Mutating a nanobody against a Rhizophagus ubiquitin-like domain-containing protein

The target was a ubiquitin-like domain-containing protein from the fungus Rhizophagus, possibly represented by just one domain.

Target sequence: MGFDLGSKMSEITEITEITLNCLIVPFGRLHGLLLDRVTPRVTVRRSQTVSALEVAIQRELVAPYNTVRLSFYKTPDMTPMQPQDLISKFFDEEPRDDYCHIIVHPLSE

Starting nanobody: QVQLVESGGALVQPGGSLRLSCAASGFTIGDYIVRWYRQAPGKEREWVAGMVSVGFFTSYEDSVKGRFTISRDDARNTVYLQMNSLKPEDTAVYYCNVYREGDYWGQGTQVTVSS

Predicted starting complex, target first:
Amino acid sequence: MGFDLGSKMSEITEITEITLNCLIVPFGRLHGLLLDRVTPRVTVRRSQTVSALEVAIQRELVAPYNTVRLSFYKTPDMTPMQPQDLISKFFDEEPRDDYCHIIVHPLSE
Amino acid sequence: QVQLVESGGALVQPGGSLRLSCAASGFTIGDYIVRWYRQAPGKEREWVAGMVSVGFFTSYEDSVKGRFTISRDDARNTVYLQMNSLKPEDTAVYYCNVYREGDYWGQGTQVTVSS
């Protein structure tokens, strides 16, 4: 048997979660957000939708900012990330950790 | 009614400079992420530059980095693209874009870089 099942399972496990560097724009309903709070790192599963990023970011914020609805844009071209899109659509492997991956903007009312 | 109007495109020699304008009406452009794209004949539209509201973050495609600068004048509700050291490869129709529950585009402005 030339097939290594253990190694294949390990590779699948390693790409399940990814850590994303985010930049939260302190604008509009987020205007009062402290500048030391705008660059969180969040860990999510690739199989989750972009809606999971909203929950993860809101957990990093204190009231009243934790109830602000959010929109997401992939860097560098700021492509909109729709709430129903899988995270894996934009990040199919762990990205390098030396740049901002996602812009987080308050949702326009 | 949301509207974007680009202007400032012209014929210019290699090494020259142009400033493009994207004037917005029907909304406050400073509240949105604004992007510049360009489309050369026979090619797909490609991203060039983007600006997050309040000037907090700007980003550029690698081939224009250091030559192009995006900026904003909130009093005029206008975003600019300053293009320096222009090359024939920069020849394209340039579009500005805002995403508001869908993409909004201007009609474009033609930039031609030729001897």

The site on the target combined strand residues, including Leu23, Tyr73, Met78, Pro80, Ile103 and His105, with loop residues such as Phe27, Pro76 and Asp77. Numbering runs sequentially along each chain rather than following an antibody scheme.

All structures and binding outcomes here were computed, not measured. Each mutant was made from, and compared with, the incumbent, the best design up to that point. All mutations were in the nanobody, whose binding loops are called CDR1, CDR2 and CDR3.

(1) Mutating serine 53 to glycine in CDR2 was predicted to be beneficial, and the mutant became the incumbent. Ser53 had rested against target Phe27 and hydrogen-bonded to target His105, whereas glycine only grazed Phe27. Lost contacts do not explain a gain, but glycine may have relieved crowding or backbone strain.

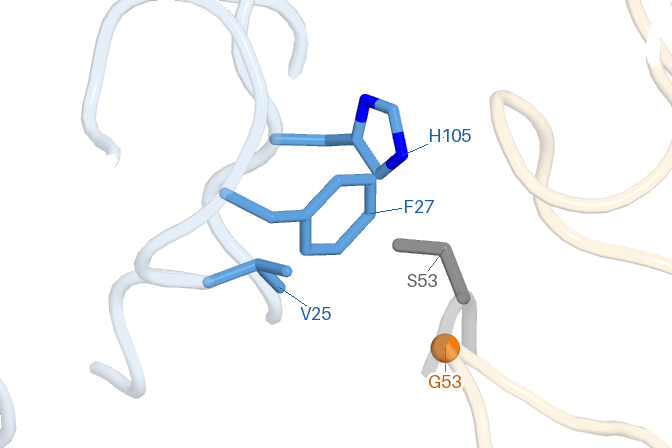
Serine 53 to glycine near target Val25, Phe27 and His105, with the old side chain gray, the new residue orange and target residues blue. Each close-up shows one of several predicted models, with close polar atoms joined by dashes; the description keeps to bonds found in a majority of the models.

(2) Changing tyrosine 32 to arginine in CDR1 was predicted to be neutral, so the incumbent stayed. Tyr32 had touched target Ser108 and hydrogen-bonded to target Glu109, while arginine found no lasting partner. Contacts shifted elsewhere too, but those of the tyrosine appeared dispensable.

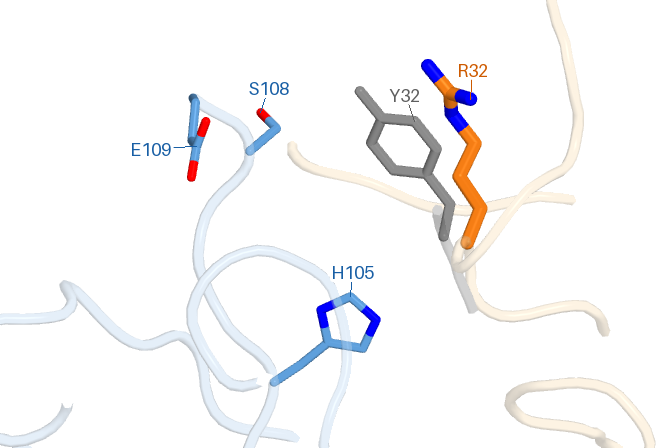
Tyrosine 32 to arginine, with target His105, Ser108 and Glu109.

(3) With glycine 30 to asparagine and arginine 35 to isoleucine, both in CDR1, predicted affinity fell sharply. Gly30 had made no stable contact, but Arg35 had lain against target Met78 and hydrogen-bonded to its backbone, a bond the isoleucine side chain cannot make. The mutant could not be placed reliably, and neither mutation was tested alone.

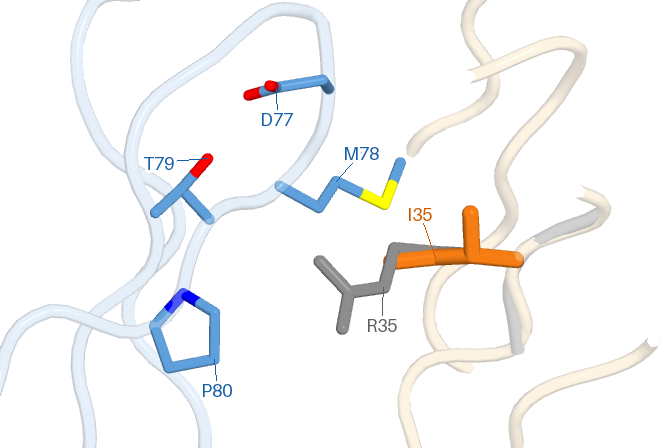
Arginine 35 to isoleucine, overlaid on the incumbent's pose beside target Asp77, Met78 and Pro80.

(4) On its own, arginine 35 to phenylalanine was predicted to be strongly deleterious. No dependable binding arrangement emerged. An aromatic ring offers bulk but no hydrogen-bond donor, which suggests that the backbone of target Met78 needed a polar partner here.

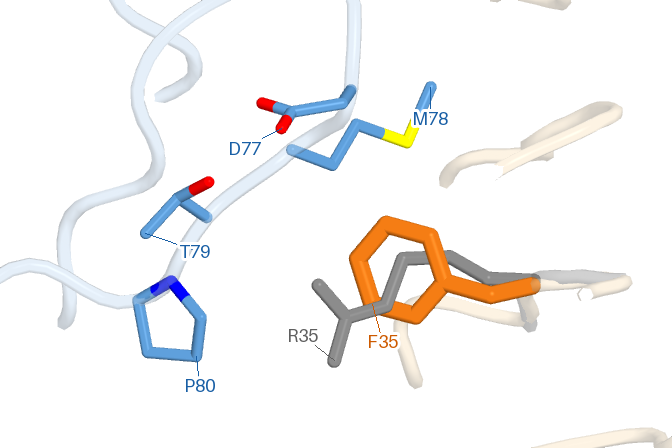
Arginine 35 to phenylalanine, overlaid on the incumbent's pose beside target Asp77, Met78 and Pro80.

(5) Pairing aspartate 31 to histidine with isoleucine 33 to arginine in CDR1 greatly decreased predicted affinity. The Asp31 backbone had hydrogen-bonded to target Ser108, and Ile33 had nestled among target Tyr73, Met78 and His105. A long, charged side chain probably suited that largely nonpolar patch poorly, although the mutant's placement was uncertain and either mutation could have contributed.

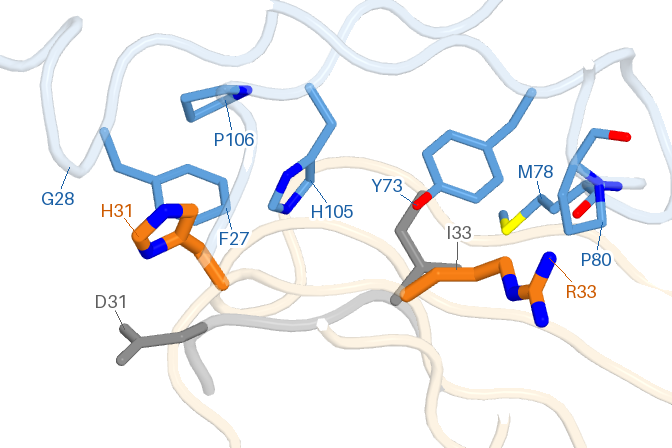
Isoleucine 33 to arginine and aspartate 31 to histidine, overlaid on the incumbent's pose near target Phe27, Tyr73, Met78 and His105.

(6) Phenylalanine 56 to valine and serine 59 to phenylalanine, in CDR2, were together predicted to be highly deleterious. Phe56 had covered target Leu23, Val25 and Pro26, and Ser59 had hydrogen-bonded to the backbone of target Pro76. The pair shrank a hydrophobic side chain and replaced a hydroxyl with a ring, leaving no trustworthy model of the complex.

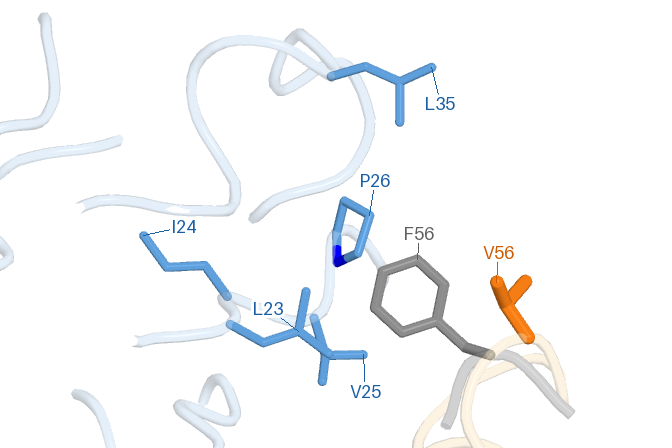
Phenylalanine 56 to valine, with target Leu23, Val25 and Pro26.

(7) Predicted affinity rose on mutating valine 54 to tyrosine in CDR2, and this mutant became the incumbent. Valine had made no consistent contact, whereas the longer tyrosine reached target Phe27. Pairing two aromatic rings plausibly buried more surface, and binder Val52 also regained a contact with target Ile103.

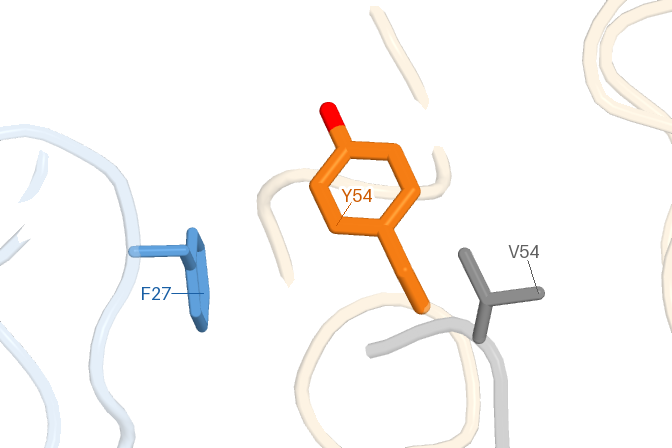
Valine 54 to tyrosine, with target Phe27.

(8) Tyrosine 99 to arginine in CDR3 left predicted affinity about unchanged and was not kept. Tyr99 had leaned on target Tyr73 and Pro80 and hydrogen-bonded to Gln82. Arginine instead met target Pro26 and Leu35 and bonded to the Leu33 backbone. Because the nanobody sat differently, this did not show that arginine could fill the tyrosine's role.

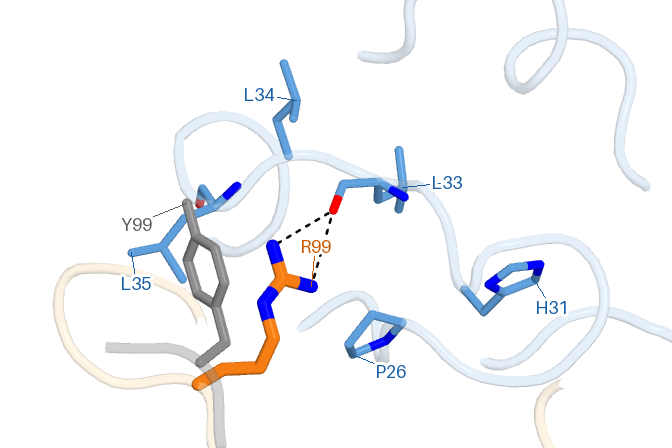
Tyrosine 99 to arginine, with the incumbent overlaid on the mutant's pose near target Pro26, Leu33 and Leu35.

(9) Mutating isoleucine 33 to glycine made predicted affinity fall steeply. Side-chain packing against target Tyr73, Met78 and His105 gave way to a backbone hydrogen bond to Tyr73. That bond apparently could not compensate for the missing hydrophobic bulk.

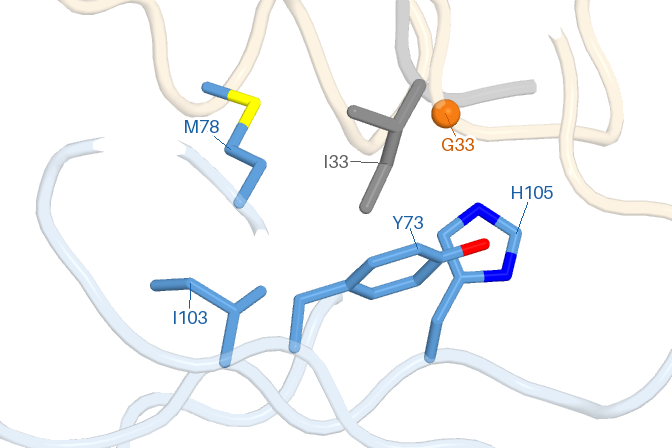
Isoleucine 33 to glycine, with target Tyr73, Met78 and His105.

(10) Glycine 53 to tryptophan was predicted to be severely deleterious. Glycine had only brushed target Val25 and Phe27, while tryptophan pressed against both. Added contact was therefore no guarantee of improvement. Like the comparison with serine, this suggested that the loop needed glycine's small size or flexibility.

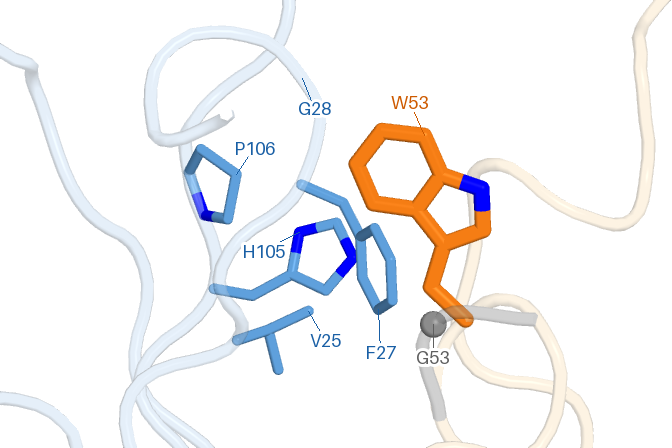
Glycine 53 to tryptophan, with target Val25, Phe27 and His105.

(11) Predicted affinity decreased with serine 59 to alanine. The hydrogen bond to the backbone of target Pro76 disappeared, leaving only glancing contact with Pro76 and Met78. Since alanine is serine without its hydroxyl, that bond was the likely source of the difference.

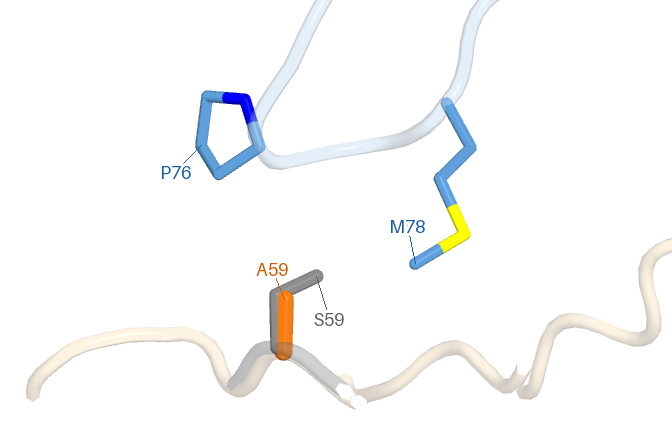
Serine 59 to alanine, with target Pro76 and Met78.

(12) The combination of arginine 35 to lysine and tyrosine 54 to phenylalanine was predicted to be deleterious. Lysine kept the incumbent's hydrogen bonds to the backbone of target Asp77 and Met78 but lost the packing against Met78, while Phe54 still met target Phe27. Either the lost packing or the missing tyrosine hydroxyl might have been responsible.

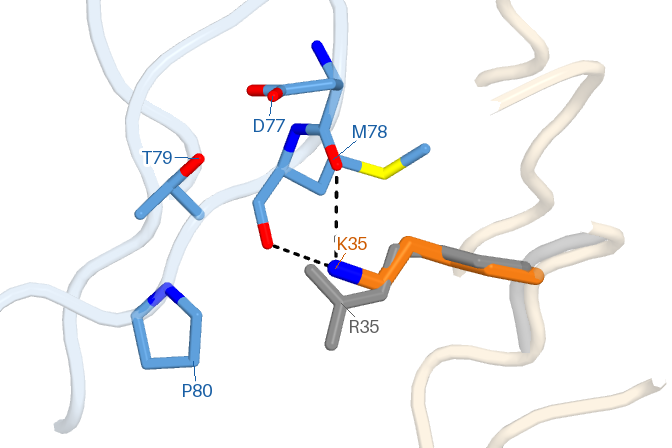
Arginine 35 to lysine, with target Asp77, Met78 and Pro80.

(13) Changing phenylalanine 56 to proline brought a large fall in predicted affinity. The ring that had covered target Leu23, Val25 and Pro26 was gone, and the mutant could not be positioned with confidence. Proline may also have distorted CDR2 by restricting its backbone.

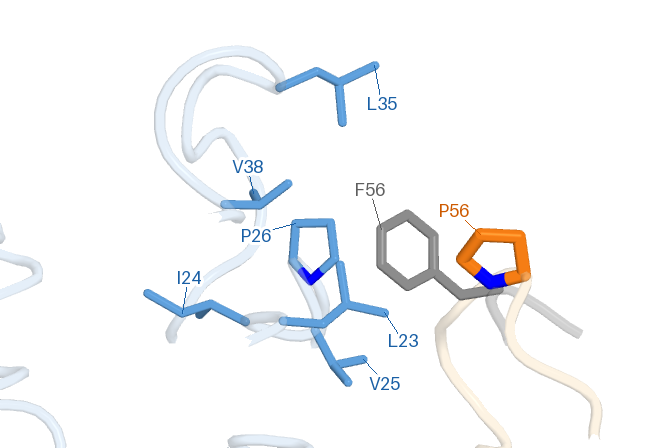
Phenylalanine 56 to proline, overlaid on the incumbent's pose near target Leu23, Val25 and Pro26.

(14) Tyrosine 32 to isoleucine with glycine 50 to leucine was predicted to be strongly deleterious. Tyr32 had touched target Ser108, and Gly50 in CDR2 had just reached target Met78, but the mutant's contacts were uncertain. Since position 32 had tolerated arginine, crowding by Leu50 seemed the likelier cause, though it was not isolated.

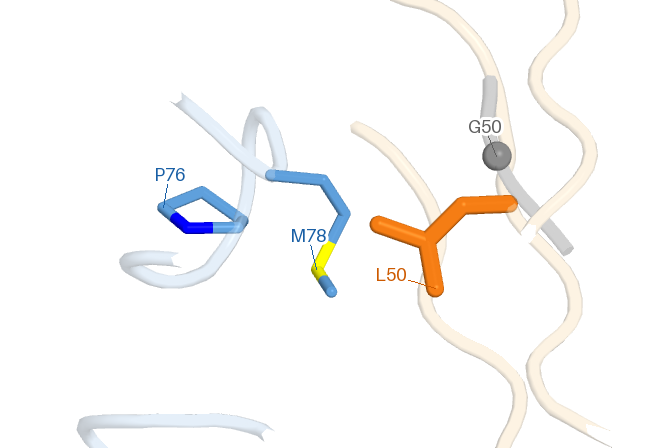
Glycine 50 to leucine, with target Pro76 and Met78.

(15) Predicted affinity decreased greatly when arginine 35 to asparagine was combined with serine 59 to arginine. The original residues had both hydrogen-bonded to the target backbone between Pro76 and Met78. Asparagine may have been too short and arginine too long to do likewise, but there was no reliable model to confirm this.

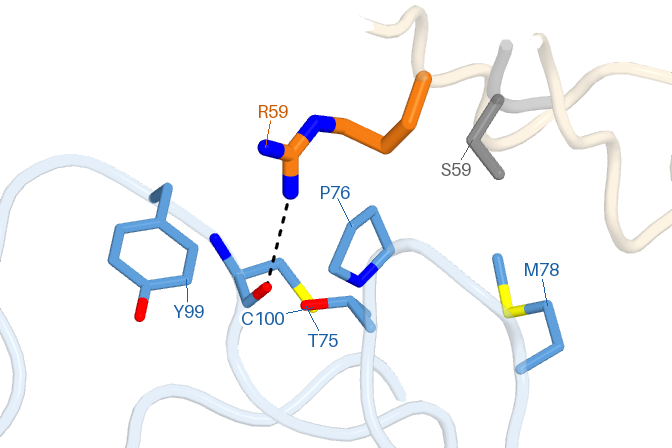
Serine 59 to arginine, with target Thr75, Pro76 and Met78.

(16) With tyrosine 99 to glutamine, predicted affinity fell far below the incumbent's. Glutamine still touched target Tyr73 but lost the contact with Pro80 and the hydrogen bond to Gln82, and binder Phe56 parted from target Val25. In this pose, tyrosine's combination of ring and hydroxyl appeared important.

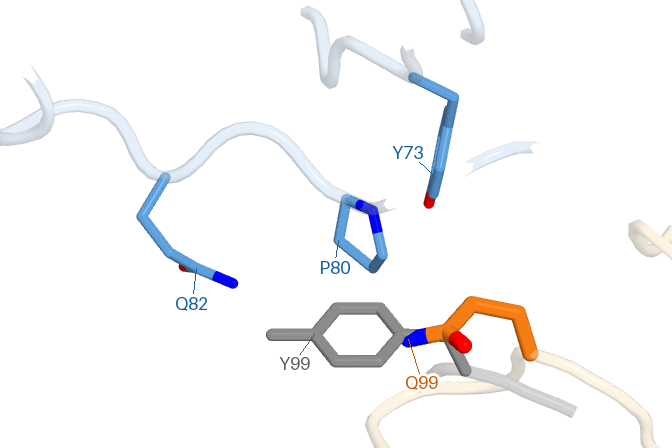
Tyrosine 99 to glutamine, with target Tyr73, Pro80 and Gln82.

(17) Isoleucine 33 to valine in CDR1, together with valine 52 to threonine in CDR2, increased predicted affinity, and both were kept. Each position retained its target partners: Tyr73, Met78 and His105 for Val33, and Val25, Met78 and Ile103 for Thr52. Among other shifts, binder Arg35 reached target Pro80, and framework Trp47 replaced it in bonding to the backbone of target Asp77. The interface may have settled more snugly, but neither mutation could be credited alone.

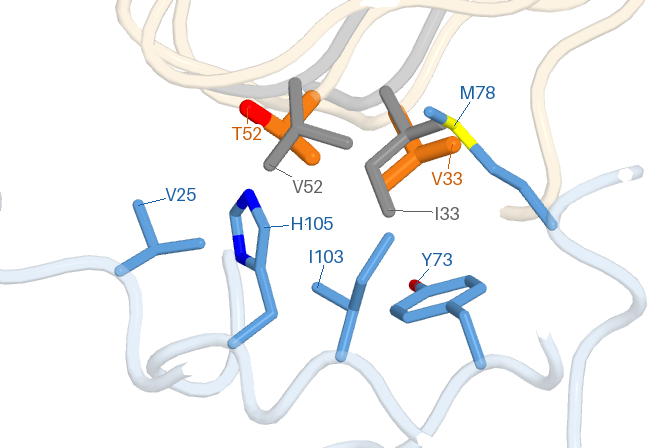
Valine 52 to threonine and isoleucine 33 to valine, with target Val25, Tyr73, Met78, Ile103 and His105.

The best design overall carried isoleucine 33 to valine, valine 52 to threonine, serine 53 to glycine and valine 54 to tyrosine. Its predicted affinity was far above that of the starting nanobody, and its interface was modelled with confidence.

Final nanobody: QVQLVESGGALVQPGGSLRLSCAASGFTIGDYVVRWYRQAPGKEREWVAGMTGYGFFTSYEDSVKGRFTISRDDARNTVYLQMNSLKPEDTAVYYCNVYREGDYWGQGTQVTVSS

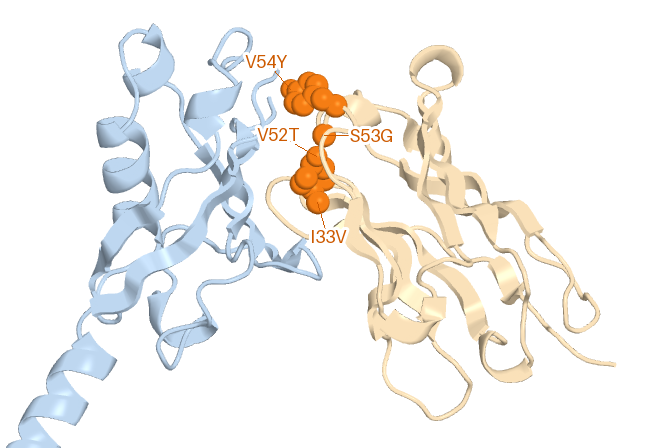
The final complex, with the target pale blue, the nanobody pale orange and side chains that differ from the start as orange spheres.

The predictions favored compact side chains over the center of the site, around target Met78. Binder position 33 suited a branched hydrophobic residue, best as valine paired with Thr52, and position 53 suited glycine. Aromatic residues surrounded them: Tyr54 against target Phe27, Phe56 over target Leu23, Val25 and Pro26, and Tyr99 at target Pro80 and Gln82. The target backbone at Met78 and Pro76 was best matched by hydrogen bonds from binder Arg35 and Ser59. Binder Trp47 and Phe57 also lined the final interface, and Arg100 formed a salt bridge with target Glu109, but these were never varied.

The predictions disfavored bulk at position 53, removal of the side chain at 33, loss of the ring at 56 or the hydroxyl at 59, glutamine at 99, and every mutant that replaced Arg35. With less certainty, because they came in pairs, they also argued against arginine at 33 and leucine at 50.